Scientist: The binder covers a patch of loops and strand residues, mixing aromatic and charged side chains, on a BACON domain-containing protein from Prevotella.

The target sequence is MASALLGFASCGDKTDPVGLWDPMEWVADHPGNPTKITAEAKGGTFAVTCTNYSRPWLDSYVTVDGKKVLAVEEGKEWDYRHIKKDWYEIEVKGNTYWLTIEPNTTGKERTLTVYVTAGDIFDTINIVQKKE

The starting 69-residue minibinder is NPELFRRIYEALQLPGNEMADAVIAIAPGHTEDILVRNIILLADDYKEAKTPEDKDEIRGLILTLARNL

A model of the two together, with the target as the first chain:
Amino acid sequence: MASALLGFASCGDKTDPVGLWDPMEWVADHPGNPTKITAEAKGGTFAVTCTNYSRPWLDSYVTVDGKKVLAVEEGKEWDYRHIKKDWYEIEVKGNTYWLTIEPNTTGKERTLTVYVTAGDIFDTINIVQKKE
Amino acid sequence: NPELFRRIYEALQLPGNEMADAVIAIAPGHTEDILVRNIILLADDYKEAKTPEDKDEIRGLILTLARNL
């Protein structure tokens, strides 16, 4: 439905000038797709840098094993640059997303999708952590 | 809640502190939603922000939360 709010399309898309809202671009210190992380069962720390927006932030939720988990906690202000939960921590410093993944002792592969944004453009960082 | 998102989105088009005041005015009927409570906090922060850059960022944060209503 949010895309259908795009009655924006009927007014010349209500988009900013040509080239505005380019897709977020990424580099990382791991090989392959910068936004796709395969973490070992022992965990680790990963850095993923957005190269074309200077101060991006986190969306209000993540997805863990396909299930939505709110970043916003009862009684607390939303911290748009920091999510810390049981086995994952995401912190945004400038344009770099730091992800700390704890050891996986569940005996099963697990996944985390981190939703990210620079305002009116959105992307994901995807983590699959091996079982052991 | 698409209707609440649309009302907040329309408020986000207003200049300066008029935007923040409009957002705060929409929200009281919806404060059971934790996203709405944080939107109110951000609107208050907007009014206190010292720079245009910080104000622009806070507007983006309000939009980010509102899209998930």
């Amino acid at each position: 439905m949010a895309s259908a709010l795009l009655g924006f399309a009927s007014c010349g898309d209500k988009t900013d000038p040509v080239g505005l809202w380019d897709p977020m671009e990424w580099v990382a210190d791991h090989p392959g797709n910068p936004t796709k992380i395969t973490a070992e069962a022992k965990g680790g720390t990963f850095a993923v840098t957005c190269t074309n927006y200077s101060r991006p932030w986190l969306d209000s939720y993540v997805t863990v094993d396909g299930k939505k988990v709110l970043a916003v906690e009862e009684g607390k202000e939303w911290d748009y640059r920091h999510i810390k939960k049981d086995w994952y921590e995401i912190e945004v410093k400038g344009n770099t997303y730091w992800l700390t993944i704890e050891p996986n002792t569940t005996g099963k592969e697990r996944t985390l999708t981190v939703y990210v944004t620079a305002g009116d453009i959105f992307d994901t960082i995807n983590i699959v952590q091996k079982k052991e | 809640n698409p209707e609440l998102f649309r009302r907040i989105y329309e408020a986000l088009q207003l200049p300066g502190n008029e935007m923040a005041d409009a957002v705060i005015a929409i929200a009281p009927g919806h404060t059971e939603d934790i996203l709405v409570r944080n939107i109110i906090l951000l609107a208050d922060d907007y009014k206190e922000a010292k720079t245009p850059e910080d104000k622009d960022e806070i507007r983006g944060l309000i939009l980010t939360l509102a899209r998930n209503l």

How do they meet?

Colleague: Binder helices 3 and 4 lie across the target's W57, W78 and Y80, with the target's E77, R55 and R81 nearby. Every structure and binding effect here is computed, not measured.

Scientist: What does the first round, D44K/D45K, do?

Colleague: Predicted binding is greatly improved, and this becomes the baseline. Binder D45 sits close to the target's E77, like charge against like, whereas K45 forms a salt bridge with it. Position 44, also on helix 3, makes no steady contact either way. Turning repulsion into attraction is the likely gain, though neither substitution is tried alone.

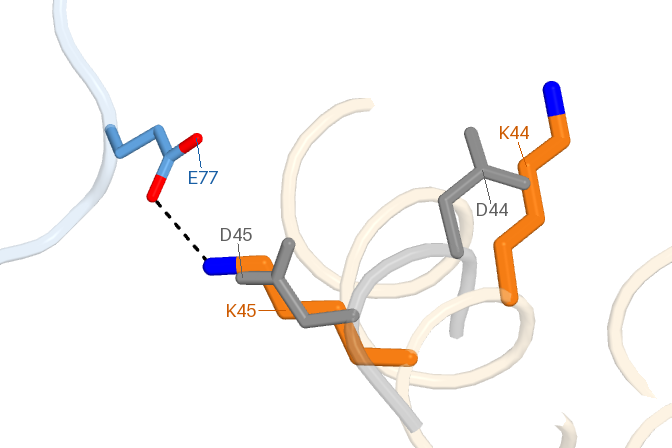
D44K/D45K near the target's E77, with old side chains gray, new ones orange and target residues blue. Dashes in these pictures mark polar contacts in a single prediction; the discussion ignores those that don't recur across predictions.

Scientist: And L41K/E57Y on that baseline?

Colleague: Predicted binding is essentially unchanged, so the baseline stays. On helix 3, K41 loses the leucine's packing against target E77. On helix 4, binder E57 has salt bridges to target R55 and R81 and a hydrogen bond to Y80. Tyrosine instead packs against R55, W57 and Y80 and hydrogen-bonds to the R55 backbone, which may offset the losses.

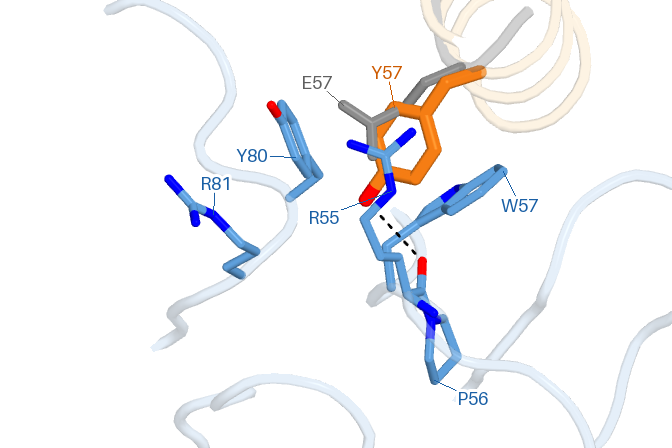
E57Y among target R55, W57, Y80 and R81.

Scientist: How about L35D/R37G?

Colleague: It scores far below the baseline. Binder L35 only grazes the target, but R37 has a salt bridge to target E74, which glycine cannot make. Binder I34 also loses contact with target E73. Glycine may loosen helix 3, and the aspartate adds negative charge near an acidic loop.

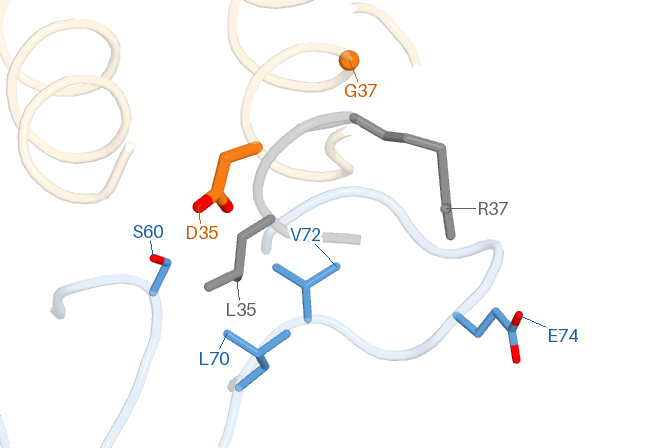
L35D/R37G with target S60, L70, V72 and E74.

Scientist: What happens with Y9F/E57D?

Colleague: It is inferior by the score. Binder D57 keeps the salt bridge to target R55 but loses R81, W57 and Y80, probably because aspartate is one carbon shorter. On helix 1, Y9 rests against target F8, while F9 merely brushes T15.

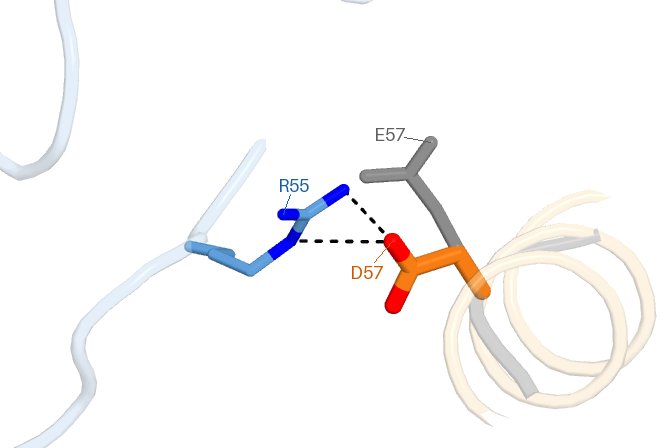
E57D beside target R55, with the old binder overlaid on the new pose.

Scientist: And E57Y/L65F?

Colleague: The pair is predicted to destabilize the complex severely, and no reliable binding mode emerges. Since E57Y is tolerated alongside L41K, suspicion falls on L65F. Binder L65, on helix 4, lies against target W78, where a rigid ring may not fit.

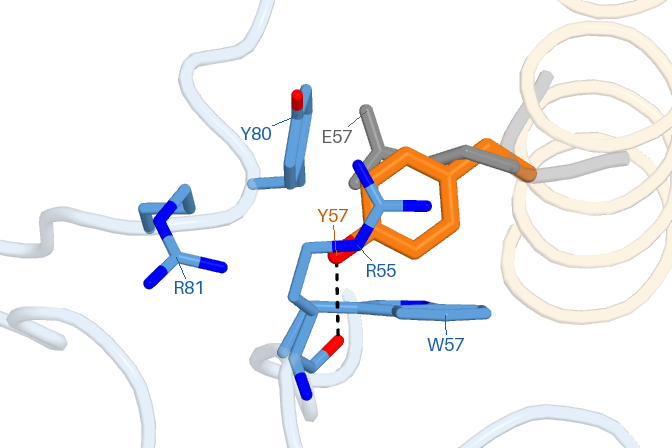
E57Y with target R55, W57, Y80 and R81.

Scientist: What about Y9W/L35N?

Colleague: Predicted binding is reduced. Binder W9 loses the tyrosine's contact with target F8. N35 still brushes target S60 and V72, but no longer L70. These small contact changes don't clearly explain the drop.

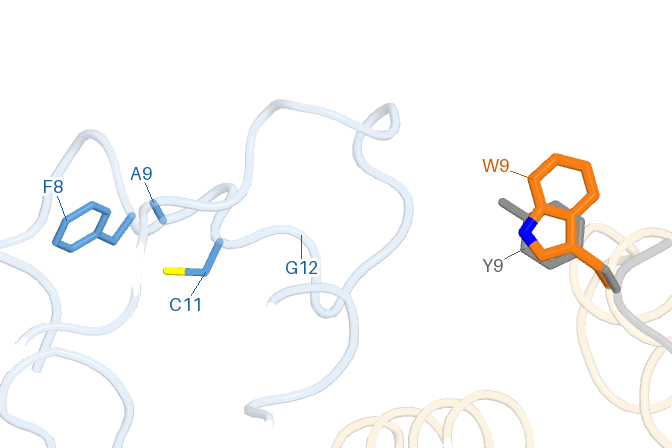
Y9W near target F8, A9, C11 and G12.

Scientist: Next is L61D/L65H.

Colleague: That scores far below the baseline, with no dependable placement of the binder. Binder L61 nestles against target W57, W78 and Y80, and L65 adjoins W78. Burying charged or polar groups against those rings would probably cost both hydration and hydrophobic packing.

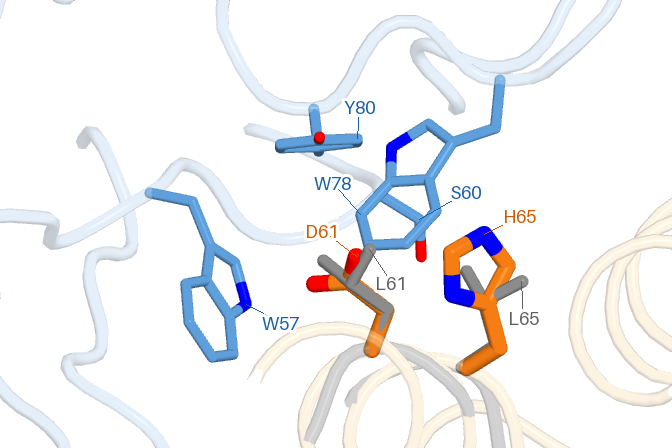
L61D/L65H overlaid on the baseline pose, with target W57, S60, W78 and Y80.

Scientist: And Y9F/L65F?

Colleague: It is far inferior by the score, and the binder's position is uncertain. The substitutions replace residues touching target F8 and W78, respectively. Both L65F variants lose a reliable pose, which strengthens the suspicion that phenylalanine fits poorly beside W78.

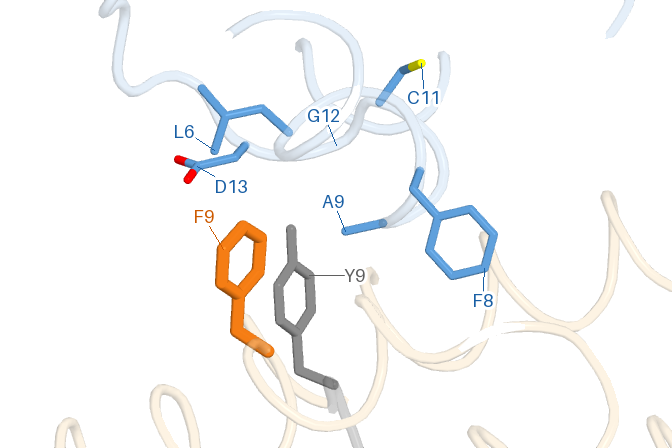
Y9F near target L6, F8, A9 and C11.

Scientist: How does Q13E/L63E fare?

Colleague: Predicted binding is sharply reduced, without a trustworthy pose. Binder Q13, on helix 1, has no steady target contact, but L63, on helix 4, packs against target D120. Glutamate there would put two negative charges together, a plausible cause.

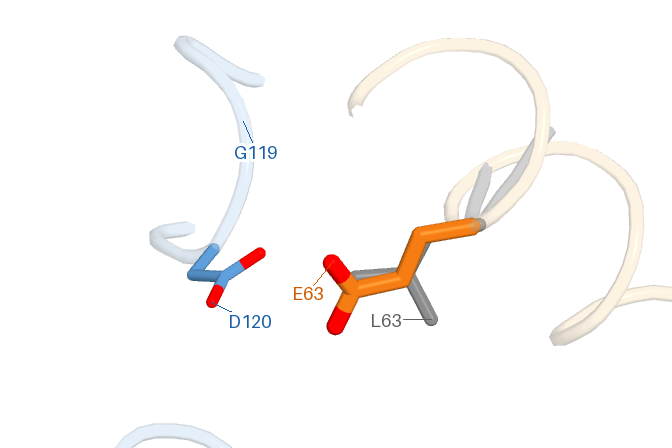
L63E overlaid on the baseline pose, beside target G119 and D120.

Scientist: What about E57H/L61I?

Colleague: It is predicted to destabilize the complex greatly. Binder H57 touches target R55 and W57 but forms neither salt bridge. I61 meets the same three aromatics as leucine, yet binder L42 loses target W78, while L35 gains V72. Isoleucine's branching may alter the fit, but I can't separate that from the lost charge.

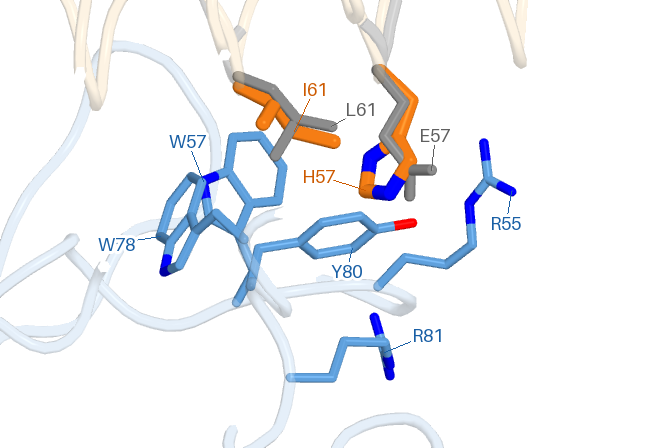
E57H/L61I among target R55, W57, W78, Y80 and R81.

Scientist: And P28A/L63F?

Colleague: It scores above the baseline and replaces it. Binder F63 keeps the contact with target D120 and also reaches F122, suggesting useful aromatic packing. Position 28 has no steady target contact before or after, though replacing proline could steady helix 2, so the credit is uncertain.

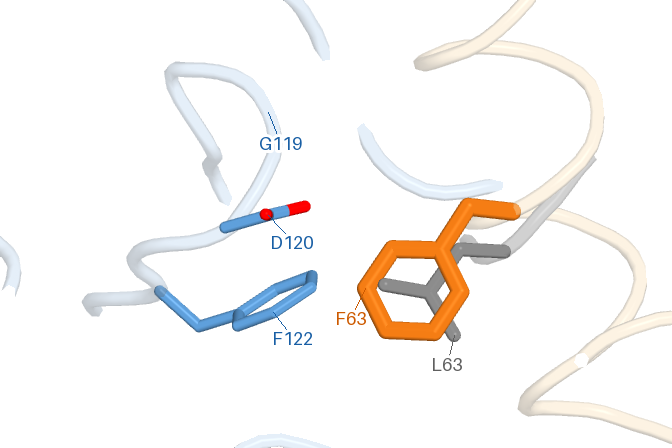
L63F beside target G119, D120 and F122.

Scientist: With those carried forward, what does L65M/R67Q do?

Colleague: Predicted binding is greatly reduced, and no credible pose remains. Methionine replaces the binder leucine against target W78, and glutamine shortens the helix 4 arginine lying on target F122. Either could weaken the packing, since methionine is more flexible and glutamine has less reach.

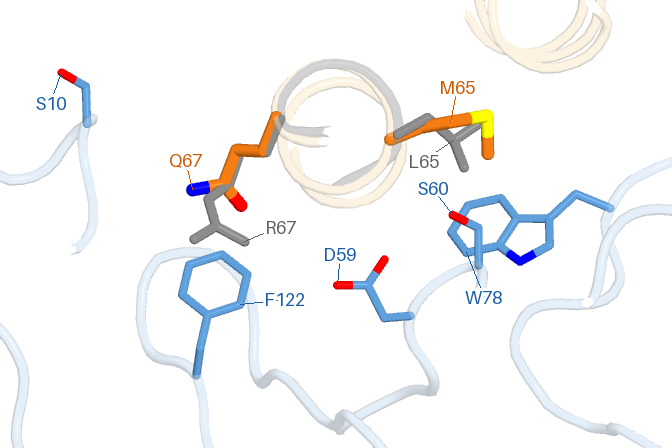
L65M/R67Q overlaid on the baseline pose, with target D59, S60, W78 and F122.

Scientist: Then I34L/F63E?

Colleague: It scores far below the baseline, with the binding mode unresolved. Binder I34 fits against target V72, E73 and E74, and leucine changes that shape. E63 removes the ring beside target F122 and again brings an acid toward D120, echoing the L63E round.

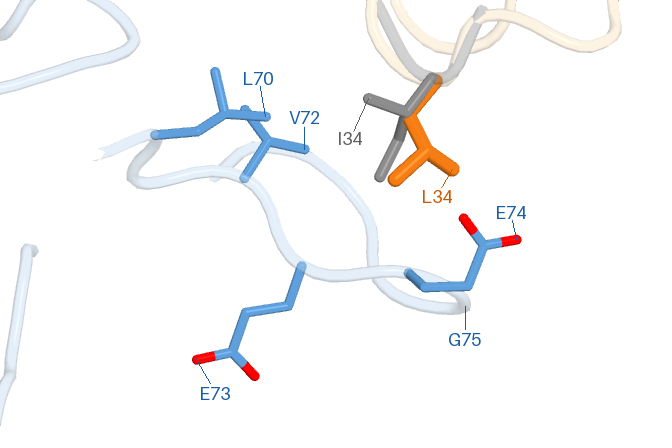
I34L overlaid on the baseline pose, with target L70, V72, E73 and E74.

Scientist: What comes of N38Y/E57Q?

Colleague: It is inferior by the score. Binder N38, on helix 3, hydrogen-bonds to the backbone of target W78. Tyrosine bonds to the E73 and K76 backbones instead and packs more widely, but binder L41 loses target E77. Q57 hydrogen-bonds to target R81 while giving up both salt bridges. The new contacts apparently don't repay the losses.

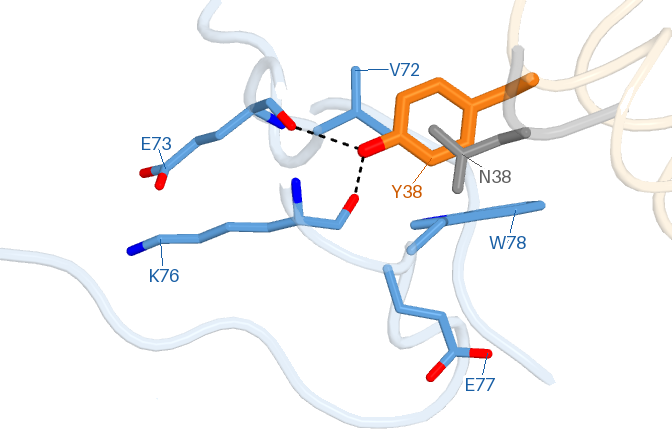
N38Y with target V72, E73, K76, E77 and W78.

Scientist: And Y9L/N68E?

Colleague: That is predicted to destabilize the complex markedly. Binder N68, at the end of helix 4, hydrogen-bonds to target D59 and S60. Glutamate loses those bonds and sits near D59's like charge, despite gaining a salt bridge to the target's K68. Binder L9 picks up target F8, but the pose shifts and binder F63 loses target D120. Repulsion from D59 may drive that shift.

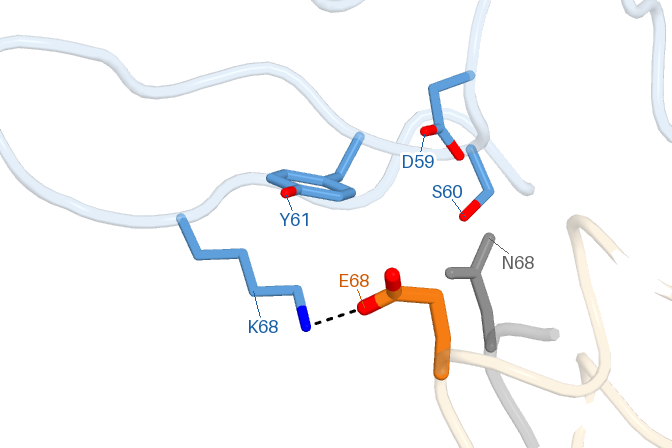
N68E with target D59, S60, Y61 and K68.

Scientist: How about N17D/T51S?

Colleague: Predicted binding is about the same, and the baseline stays. Binder positions 17, on helix 2, and 51, in a loop, make no steady target contact in either form, so little change makes sense.

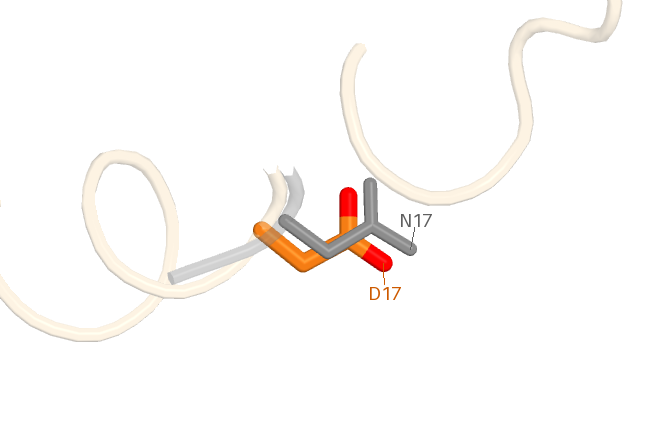
N17D, with no target residue close enough to draw.

Scientist: What does E57D/F63I do?

Colleague: It scores below the baseline. Binder D57 again holds only target R55, while I63 just grazes D120 and misses F122. Both side chains seem too short for their former partners.

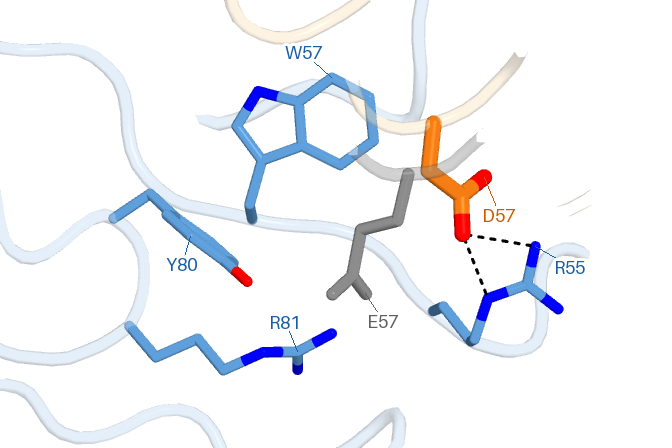
E57D with target R55, W57, Y80 and R81.

Scientist: Which design is best overall?

Colleague: The one carrying P28A/D44K/D45K/L63F, which scores far above the start and has a confidently predicted interface.

Its sequence is NPELFRRIYEALQLPGNEMADAVIAIAAGHTEDILVRNIILLAKKYKEAKTPEDKDEIRGLIFTLARNL

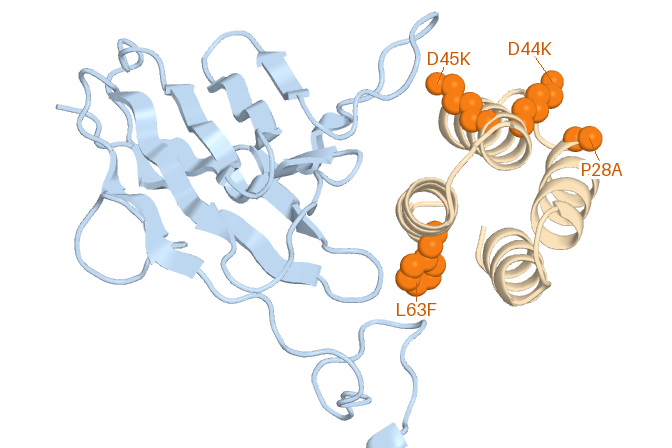
The final complex, target pale blue and binder pale orange, with side chains that differ from the start as orange spheres.

Scientist: So what does this target want from a binder?

Colleague: With the caution that substitutions come in pairs, the predictions favor leucines at binder 61 and 65 against the target's aromatic cluster, with L42 also on W78. They favor positive binder residues at 37 and 45, facing target E74 and E77, and glutamate at 57, reaching R55 and R81, though tyrosine there appears tolerable. Binder F63 and R67 cover target F122, and I34 rests on V72. Neutral hydrogen bonders complete the interface: binder N38 to the target's W78 backbone, T64 to W57, and N68 to D59 and S60.

The predictions disfavor acids at binder 45, 63 and 68, each of which faces a target acid. They also argue against shortening the glutamate at 57 or replacing the leucines at 61 and 65, even with other hydrophobic residues.